The target is a Surface-adhesin protein E-like domain-containing protein from an unclassified Thiobacillus.

Target sequence: MVNRLGFASLIAMSLYAITSQASEWKSIGTDDKGNIWAVDRASIVAEGNIVRSWTRIDFKEQQPYPPNGELIKHVLSVNVVNCDKHQIGVKASRLLRVDGSVITAHEDTDSNIQWQTVAPDTVVEKTMSYVCANAKKQK

Starting nanobody, numbered sequentially along the chain: QVQLVESGGGLVQAGGSLRLSCAASGFLFIGSLFYWYRQAPGKEREWVAAIMEDFKTREYADSVKGRFTISRDNAKNTVYLQMNSLKPEDTAVYYCYVKDYGDYWGQGTQVTVSA

This is the structural model for those sequences.
Amino acid sequence: MVNRLGFASLIAMSLYAITSQASEWKSIGTDDKGNIWAVDRASIVAEGNIVRSWTRIDFKEQQPYPPNGELIKHVLSVNVVNCDKHQIGVKASRLLRVDGSVITAHEDTDSNIQWQTVAPDTVVEKTMSYVCANAKKQK
Amino acid sequence: QVQLVESGGGLVQAGGSLRLSCAASGFLFIGSLFYWYRQAPGKEREWVAAIMEDFKTREYADSVKGRFTISRDNAKNTVYLQMNSLKPEDTAVYYCYVKDYGDYWGQGTQVTVSA
Repeated sequence: MVNRLGFASLIAMSLYAITSQASEWKSIGTDDKGNIWAVDRASIVAEGNIVRSWTRIDFKEQQPYPPNGELIKHVLSVNVVNCDKHQIGVKASRLLRVDGSVITAHEDTDSNIQWQTVAPDTVVEKTMSYVCANAKKQK
Repeated sequence: QVQLVESGGGLVQAGGSLRLSCAASGFLFIGSLFYWYRQAPGKEREWVAAIMEDFKTREYADSVKGRFTISRDNAKNTVYLQMNSLKPEDTAVYYCYVKDYGDYWGQGTQVTVSA
């Protein structure tokens, strides 16, 4: 119900397939700015060497969204991880208000994903390691 | 403490290109949005573009969409604004900005586009 971020409006209710759910948000850690990073454990799916998951950043301090003056409290993203190459990218993102409603959403085509190598000793590395260790094969 | 230093501004003819740089220090780049703003003479400061450090989510003001590209070089802790097809209306001081327990602005870099 309310503990699912942002995209759970009418579309989530009618399009939720058999595998959706309860989200299983696992806190991975806090970055050096105090933001909390989490992964939805139920969303972790492997397709070959690529692992997809929903991740969330909860900002300690809300961030401006200048096009309309809103404040961003959460970012909800579909991350893609190449576990063999230690690379991460973002397939989709949603910027959310404090009440979980969507300010805006963005999705890249697979060819536009900007892969980056993950630095050691970061919350991003912890996120990648977690999803690579917990991936389930589903289609 | 966050420090932001812009560079790459200058004088260019309409239709030309410039690349602005914003070197950031005093924090790790995880989980923050980086913003470009600009201020033309006699106008209020306006937002131009934003990028999240780790996830490369990118947003643009309508007036620059398709002409400007925001990007990041993680090894250099630097955010860029590639500005193509420049117009006289793009003339402004360009600032980078971060919100991190306060508002942090660079000192700005002047871009002047002549007709």

Every structure and outcome here is a computed prediction, not a laboratory measurement.

## Mutant 1: I30T

In the modelled complex, I30T binds about as favorably as the starting design, which remains the template, meaning the best design so far. Binder Ile30, in CDR1, only grazes the target. Threonine rests against target Trp37 and forms a backbone hydrogen bond to target Lys33, with no net benefit.

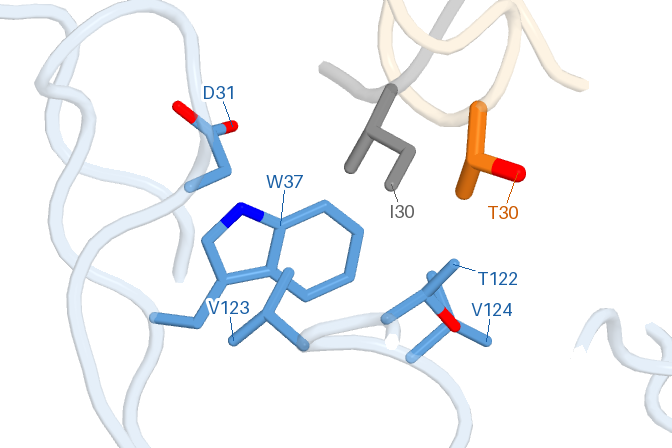
I30T near target Asp31, Trp37 and Val124, with the old side chain gray, the new one orange and target residues blue. Here and below, any dashes link polar atoms that lie close in one sampled model; a bond that most other predictions lack is treated as absent in the text.

## Mutant 2: L28K

L28K is predicted to enhance affinity and becomes the template. Like the leucine, binder Lys28 lies against target Asp32, but its positive charge adds a salt bridge, the likely source of the gain. Its backbone hydrogen bond shifts from target Asp32 to Lys33.

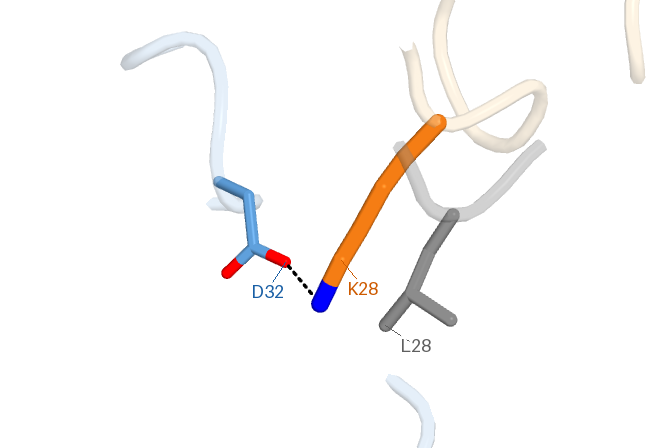
L28K beside target Asp32.

## Mutant 3: G31A

G31A, in CDR1, has a roughly neutral influence on predicted binding and is not kept. The glycine makes only glancing contacts, while alanine's methyl group meets target Trp37. Contacts elsewhere are both gained and lost, and may cancel.

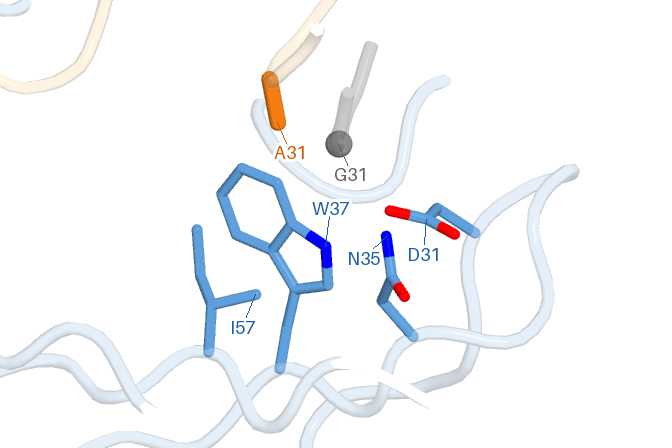
G31A among target Asp31, Asn35, Trp37 and Ile57.

## Mutant 4: F27A+S32Y+D54R

In simulations, F27A+S32Y+D54R binds about as well as the template, which stays unchanged. Binder Ala27 gives up phenylalanine's packing against target Lys33. Binder Tyr32 trades serine's hydrogen bond to that lysine for bonds to target Asp31 and Trp37, and lies against target Trp37 and Phe59. Binder Arg54, replacing a scarcely engaged aspartate, meets target Trp37 and hydrogen-bonds to target Asn79. Individual gains and losses cannot be separated.

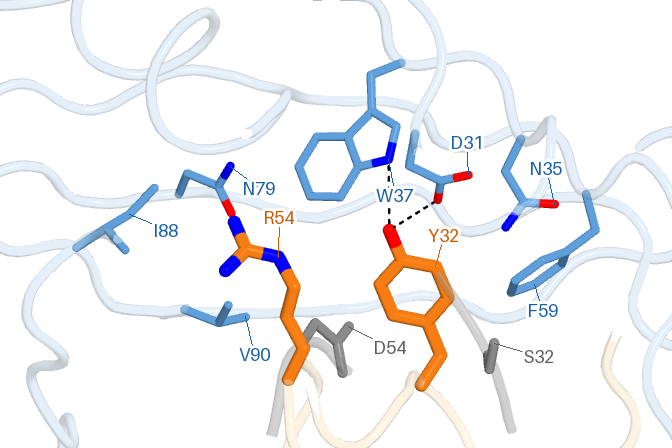
D54R and S32Y with target Asp31, Trp37, Phe59 and Asn79.

## Mutant 5: F27K

Compared with the template, F27K is predicted to reduce affinity. The ring of binder Phe27 rests against target Lys33, whereas the new lysine hardly reaches it. Placing two positive charges close together may add to the cost of the lost packing.

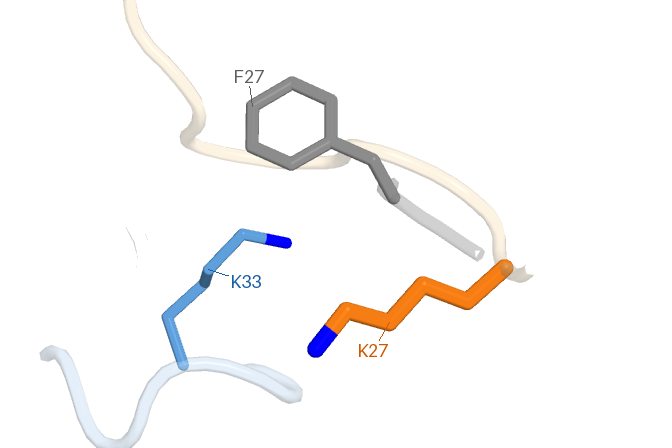
F27K near target Lys33, with the old binder laid onto the new pose.

## Mutant 6: E53R

E53R, in CDR2, strongly disfavors binding in the model. Neither residue holds a steady target contact, so the effect seems indirect. Binder Ile30 loses its packing against target Trp37 and Thr122, and binder Ser32 its hydrogen bond to target Lys33, suggesting that the charge reversal unsettles CDR1.

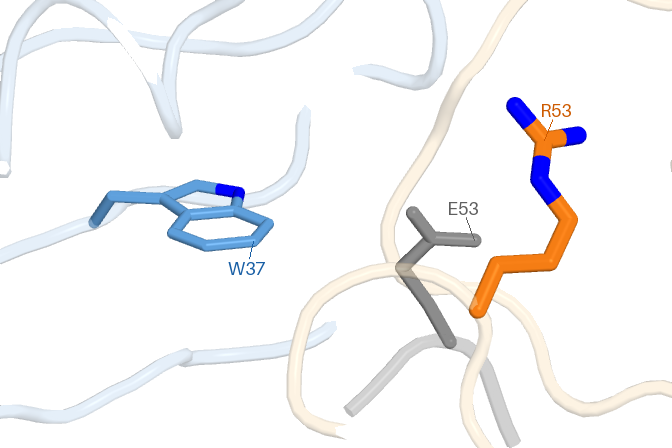
E53R with target Trp37.

## Mutant 7: Y35D

In simulations, Y35D binds far less favorably than the template. Binder Tyr35 lies against target Pro64 and Pro66 and hydrogen-bonds to the backbone of the former. Aromatic rings pair well with prolines, and a short, charged aspartate is probably a poor substitute. The mutant cannot be placed reliably on the target, so its contacts are unknown.

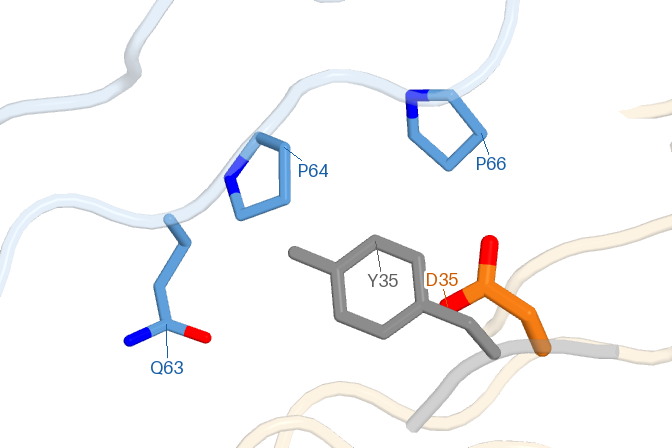
Y35D with target Gln63, Pro64 and Pro66.

## Mutant 8: Y35V

Y35V is predicted to reduce affinity sharply. Valine only brushes target Pro66 and loses both the packing and the hydrogen bond at target Pro64. Binder Leu33 picks up these prolines but leaves target Phe59. Hydrophobic character alone apparently cannot replace tyrosine's reach and hydroxyl group.

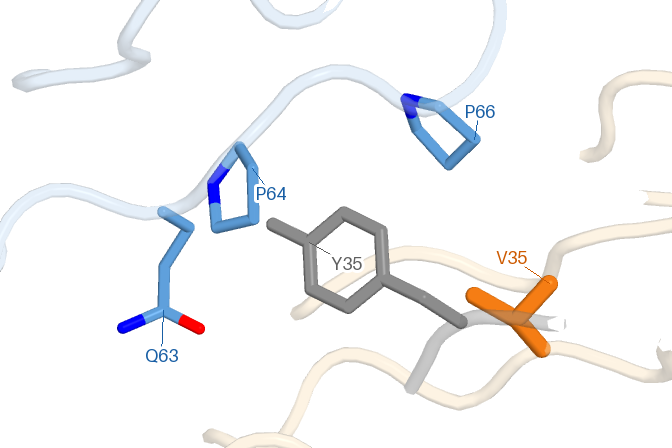
Y35V beside target Gln63, Pro64 and Pro66.

## Mutant 9: M52L+K56N+Y101R

M52L+K56N+Y101R favors predicted binding, and all three edits join L28K in the template. Binder Leu52 keeps methionine's contact with target Val75 but not with Leu95. Binder Asn56 stays against target Val90 and replaces lysine's salt bridge to target Asp108 with a hydrogen bond. Binder Arg101 retains only the backbone hydrogen bond to target Glu61, dropping tyrosine's packing there and its bond to target Lys33.

Elsewhere, binder Ile30 gains a backbone hydrogen bond to target Lys33, and binder Phe55 meets target Trp37. The loops may settle better overall, but no single edit can take the credit.

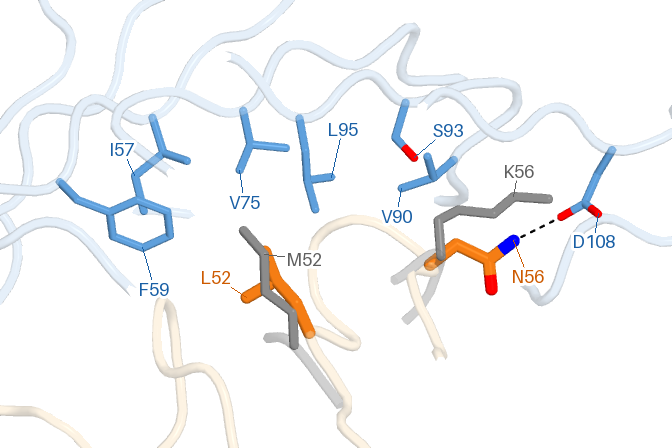
K56N and M52L with target Val75, Val90, Leu95 and Asp108.

## Mutant 10: D54T

In the modelled complex, D54T binds less favorably than the new template. Both side chains sit against target Trp37, but hydrogen bonds disappear between binder Glu53 and target Gln116 and between binder Asn56 and target Asp108. The branched threonine may shift its CDR2 neighbors.

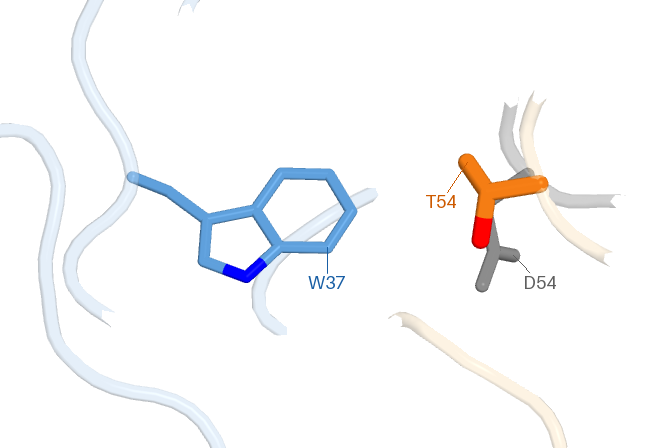
D54T beside target Trp37.

## Mutant 11: Y35D

Y35D, now made on the updated template, is again predicted to reduce affinity. Aspartate loses tyrosine's hold on target Pro64 and only skims target Pro66. Binder Leu33 and Ala50 gain contact with that second proline, but binder Leu33 and Lys99 let go of target Gln63. The neighbors seem unable to stand in for the ring.

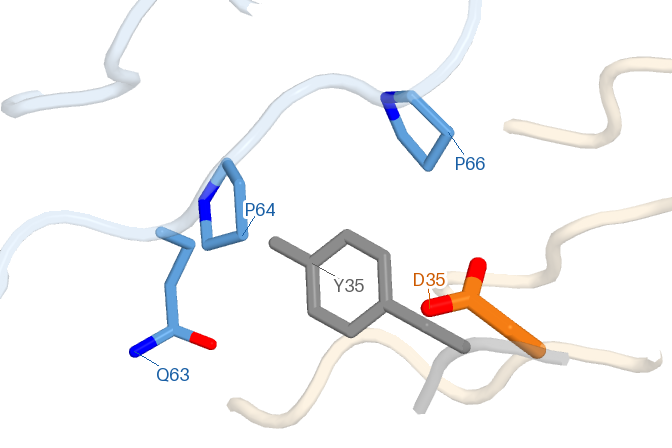
Y35D near target Gln63, Pro64 and Pro66.

## Mutant 12: F55A

F55A, in CDR2, favors binding in the model and is carried into the template. Alanine gives up phenylalanine's packing against target Trp37, Ile57, Val75 and Ser77, keeping the backbone hydrogen bond to target Ser93. Binder Glu59 gains contact with target Pro67, while binder Lys99 loses its salt bridge to target Glu61. These contacts do not explain the improvement, though the bulky ring may have crowded the site.

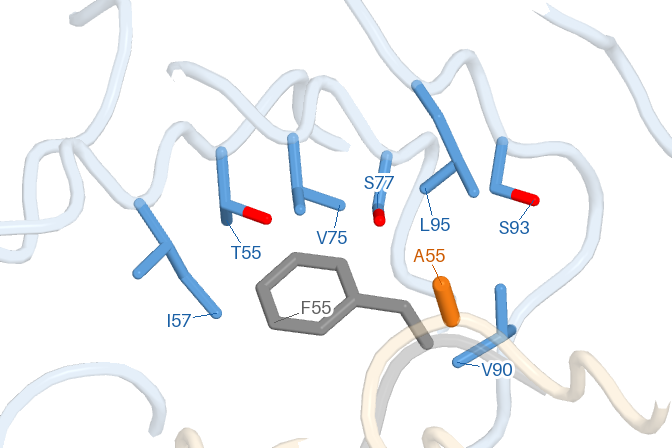
F55A among target Ile57, Val75, Ser77 and Ser93.

## Mutant 13: Y97G

In simulations, Y97G binds far less favorably than the template. Binder Tyr97, in CDR3, only grazes target Pro64, and glycine makes no lasting contact. Yet binder Phe27, Ile30 and Leu33 lose their packing against target Lys33, Trp37 and Phe59, respectively. The tyrosine may support the shape of the binding face from within the nanobody.

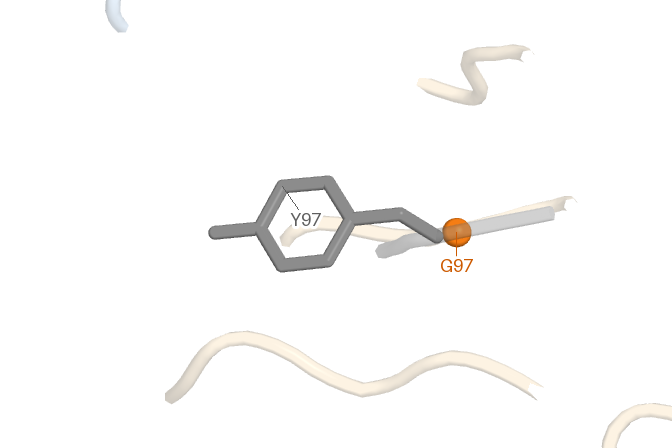
Y97G with the old binder laid onto the new pose and no target residue close enough to draw.

## Mutant 14: Y35A

Y35A is predicted to lower affinity greatly. Alanine retains none of tyrosine's contacts with target Pro64 and Pro66, and binder Ala55 also loses its bond to target Ser93. Charged, branched and small replacements all fall short, which points to a need for tyrosine's ring, its hydroxyl, or both.

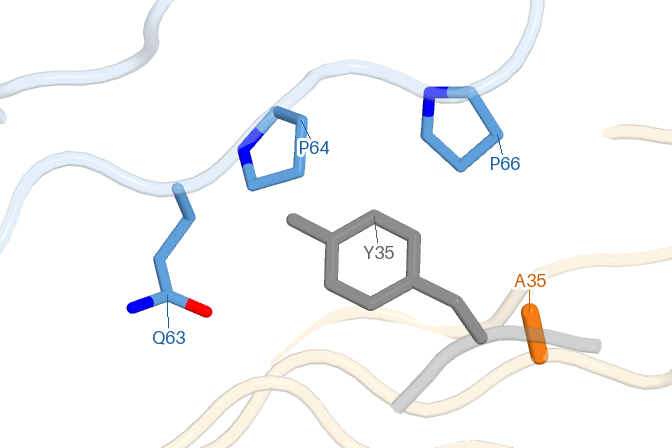
Y35A with target Gln63, Pro64 and Pro66.

## Mutant 15: A55S

A55S disfavors predicted binding. Serine loses alanine's backbone hydrogen bond to target Ser93 and sits only loosely near target Val90, Ser93 and Leu95. Binder Asn56 also comes away from target Val90. A hydroxyl may suit this largely nonpolar patch poorly, so small size alone seems insufficient.

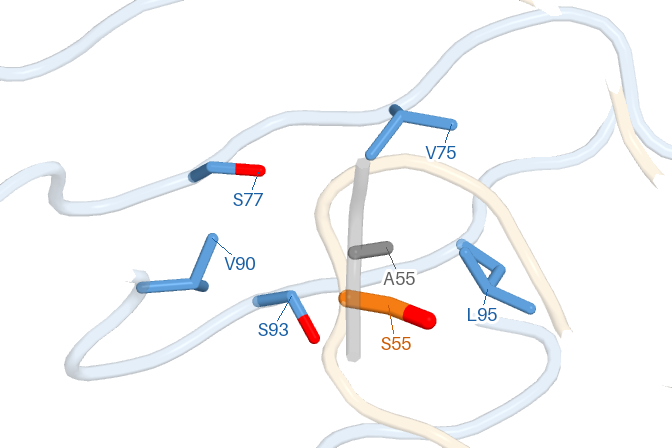
A55S near target Val90, Ser93 and Leu95.

## Mutant 16: N56A

In the modelled complex, N56A binds less favorably than the template. Alanine still touches target Val90 but cannot make asparagine's hydrogen bond to target Asp108. That loss probably outweighs a new bond between binder Asn74 and target Gln116.

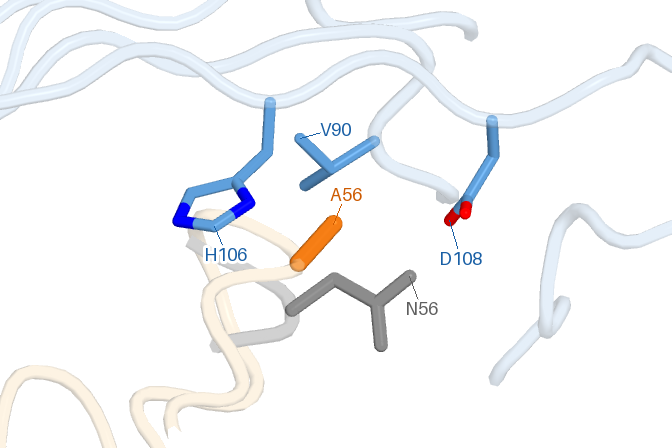
N56A with target Val90, His106 and Asp108.

## Mutant 17: Y97T

Y97T is expected to cause a large drop in affinity. Threonine lacks even tyrosine's light contact with target Pro64, and the nanobody sits differently on the target. Together with Y97G, this suggests a structural role for the large ring.

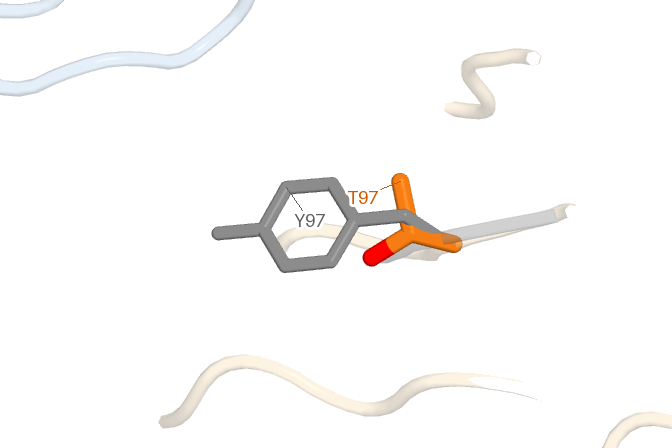
Y97T with the old binder overlaid on the new pose and no target residue near enough to show.

## Mutant 18: S32N

S32N, in CDR1, disfavors binding in the model. Asparagine stays against target Lys33 but trades serine's hydrogen bond there for one to target Asn35, and also reaches target Gln63. Binder Lys99 regains its salt bridge to target Glu61, while binder Lys28 and Glu59 lose packing against target Asp32 and Pro67, respectively. These mixed changes give no clear cause.

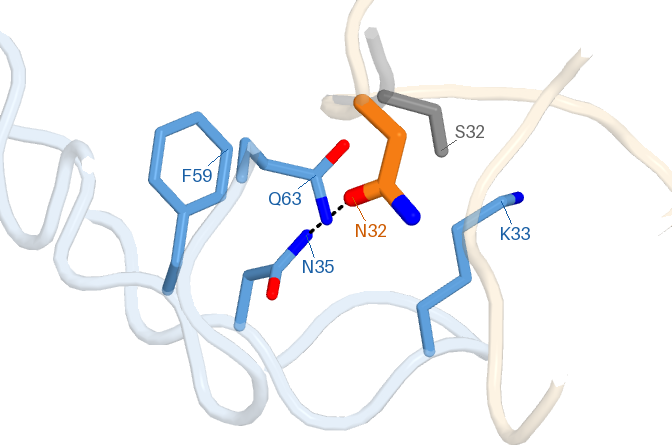
S32N among target Lys33, Asn35, Phe59 and Gln63.

## The final design

The best design carries L28K+M52L+F55A+K56N+Y101R. It is predicted to bind far better than the starting nanobody, and its interface is modelled with confidence.

Final sequence: QVQLVESGGGLVQAGGSLRLSCAASGFKFIGSLFYWYRQAPGKEREWVAAILEDANTREYADSVKGRFTISRDNAKNTVYLQMNSLKPEDTAVYYCYVKDRGDYWGQGTQVTVSA

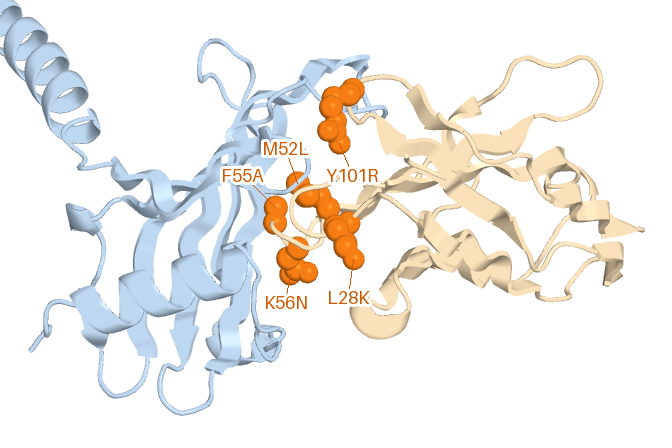
The final complex, with the target pale blue, the binder pale orange and side chains that differ from the start as orange spheres.

## What this target wants

The predictions most strongly favor keeping two binder tyrosines: Tyr35, which lies against target Pro64 and Pro66, and Tyr97, which seems to support the binding face. Binder Trp47 and Glu59 extend the contact along the target's proline-rich stretch, though neither is varied here.

In CDR1, they favor lysine at position 28 beside target Asp32, although the final model shows packing there without the salt bridge. Binder Phe27 and Ser32 engage target Lys33, while the nonpolar binder Ile30 and Leu33 cover target Trp37 and Phe59.

In CDR2, they favor small, nonpolar alanine at binder position 55 and a hydrogen-bond donor at 56 facing target Asp108. Binder Leu52 and Arg101 are supported only as part of a combination.

The predictions argue against shrinking either tyrosine, introducing positive charge at binder position 27 or 53, and placing asparagine at 32, threonine at 54, or phenylalanine or serine at 55. The extent of a side chain's contact is a poor guide by itself: predicted binding improves without the well-packed binder Phe55 and falls steeply without the scarcely touching Tyr97.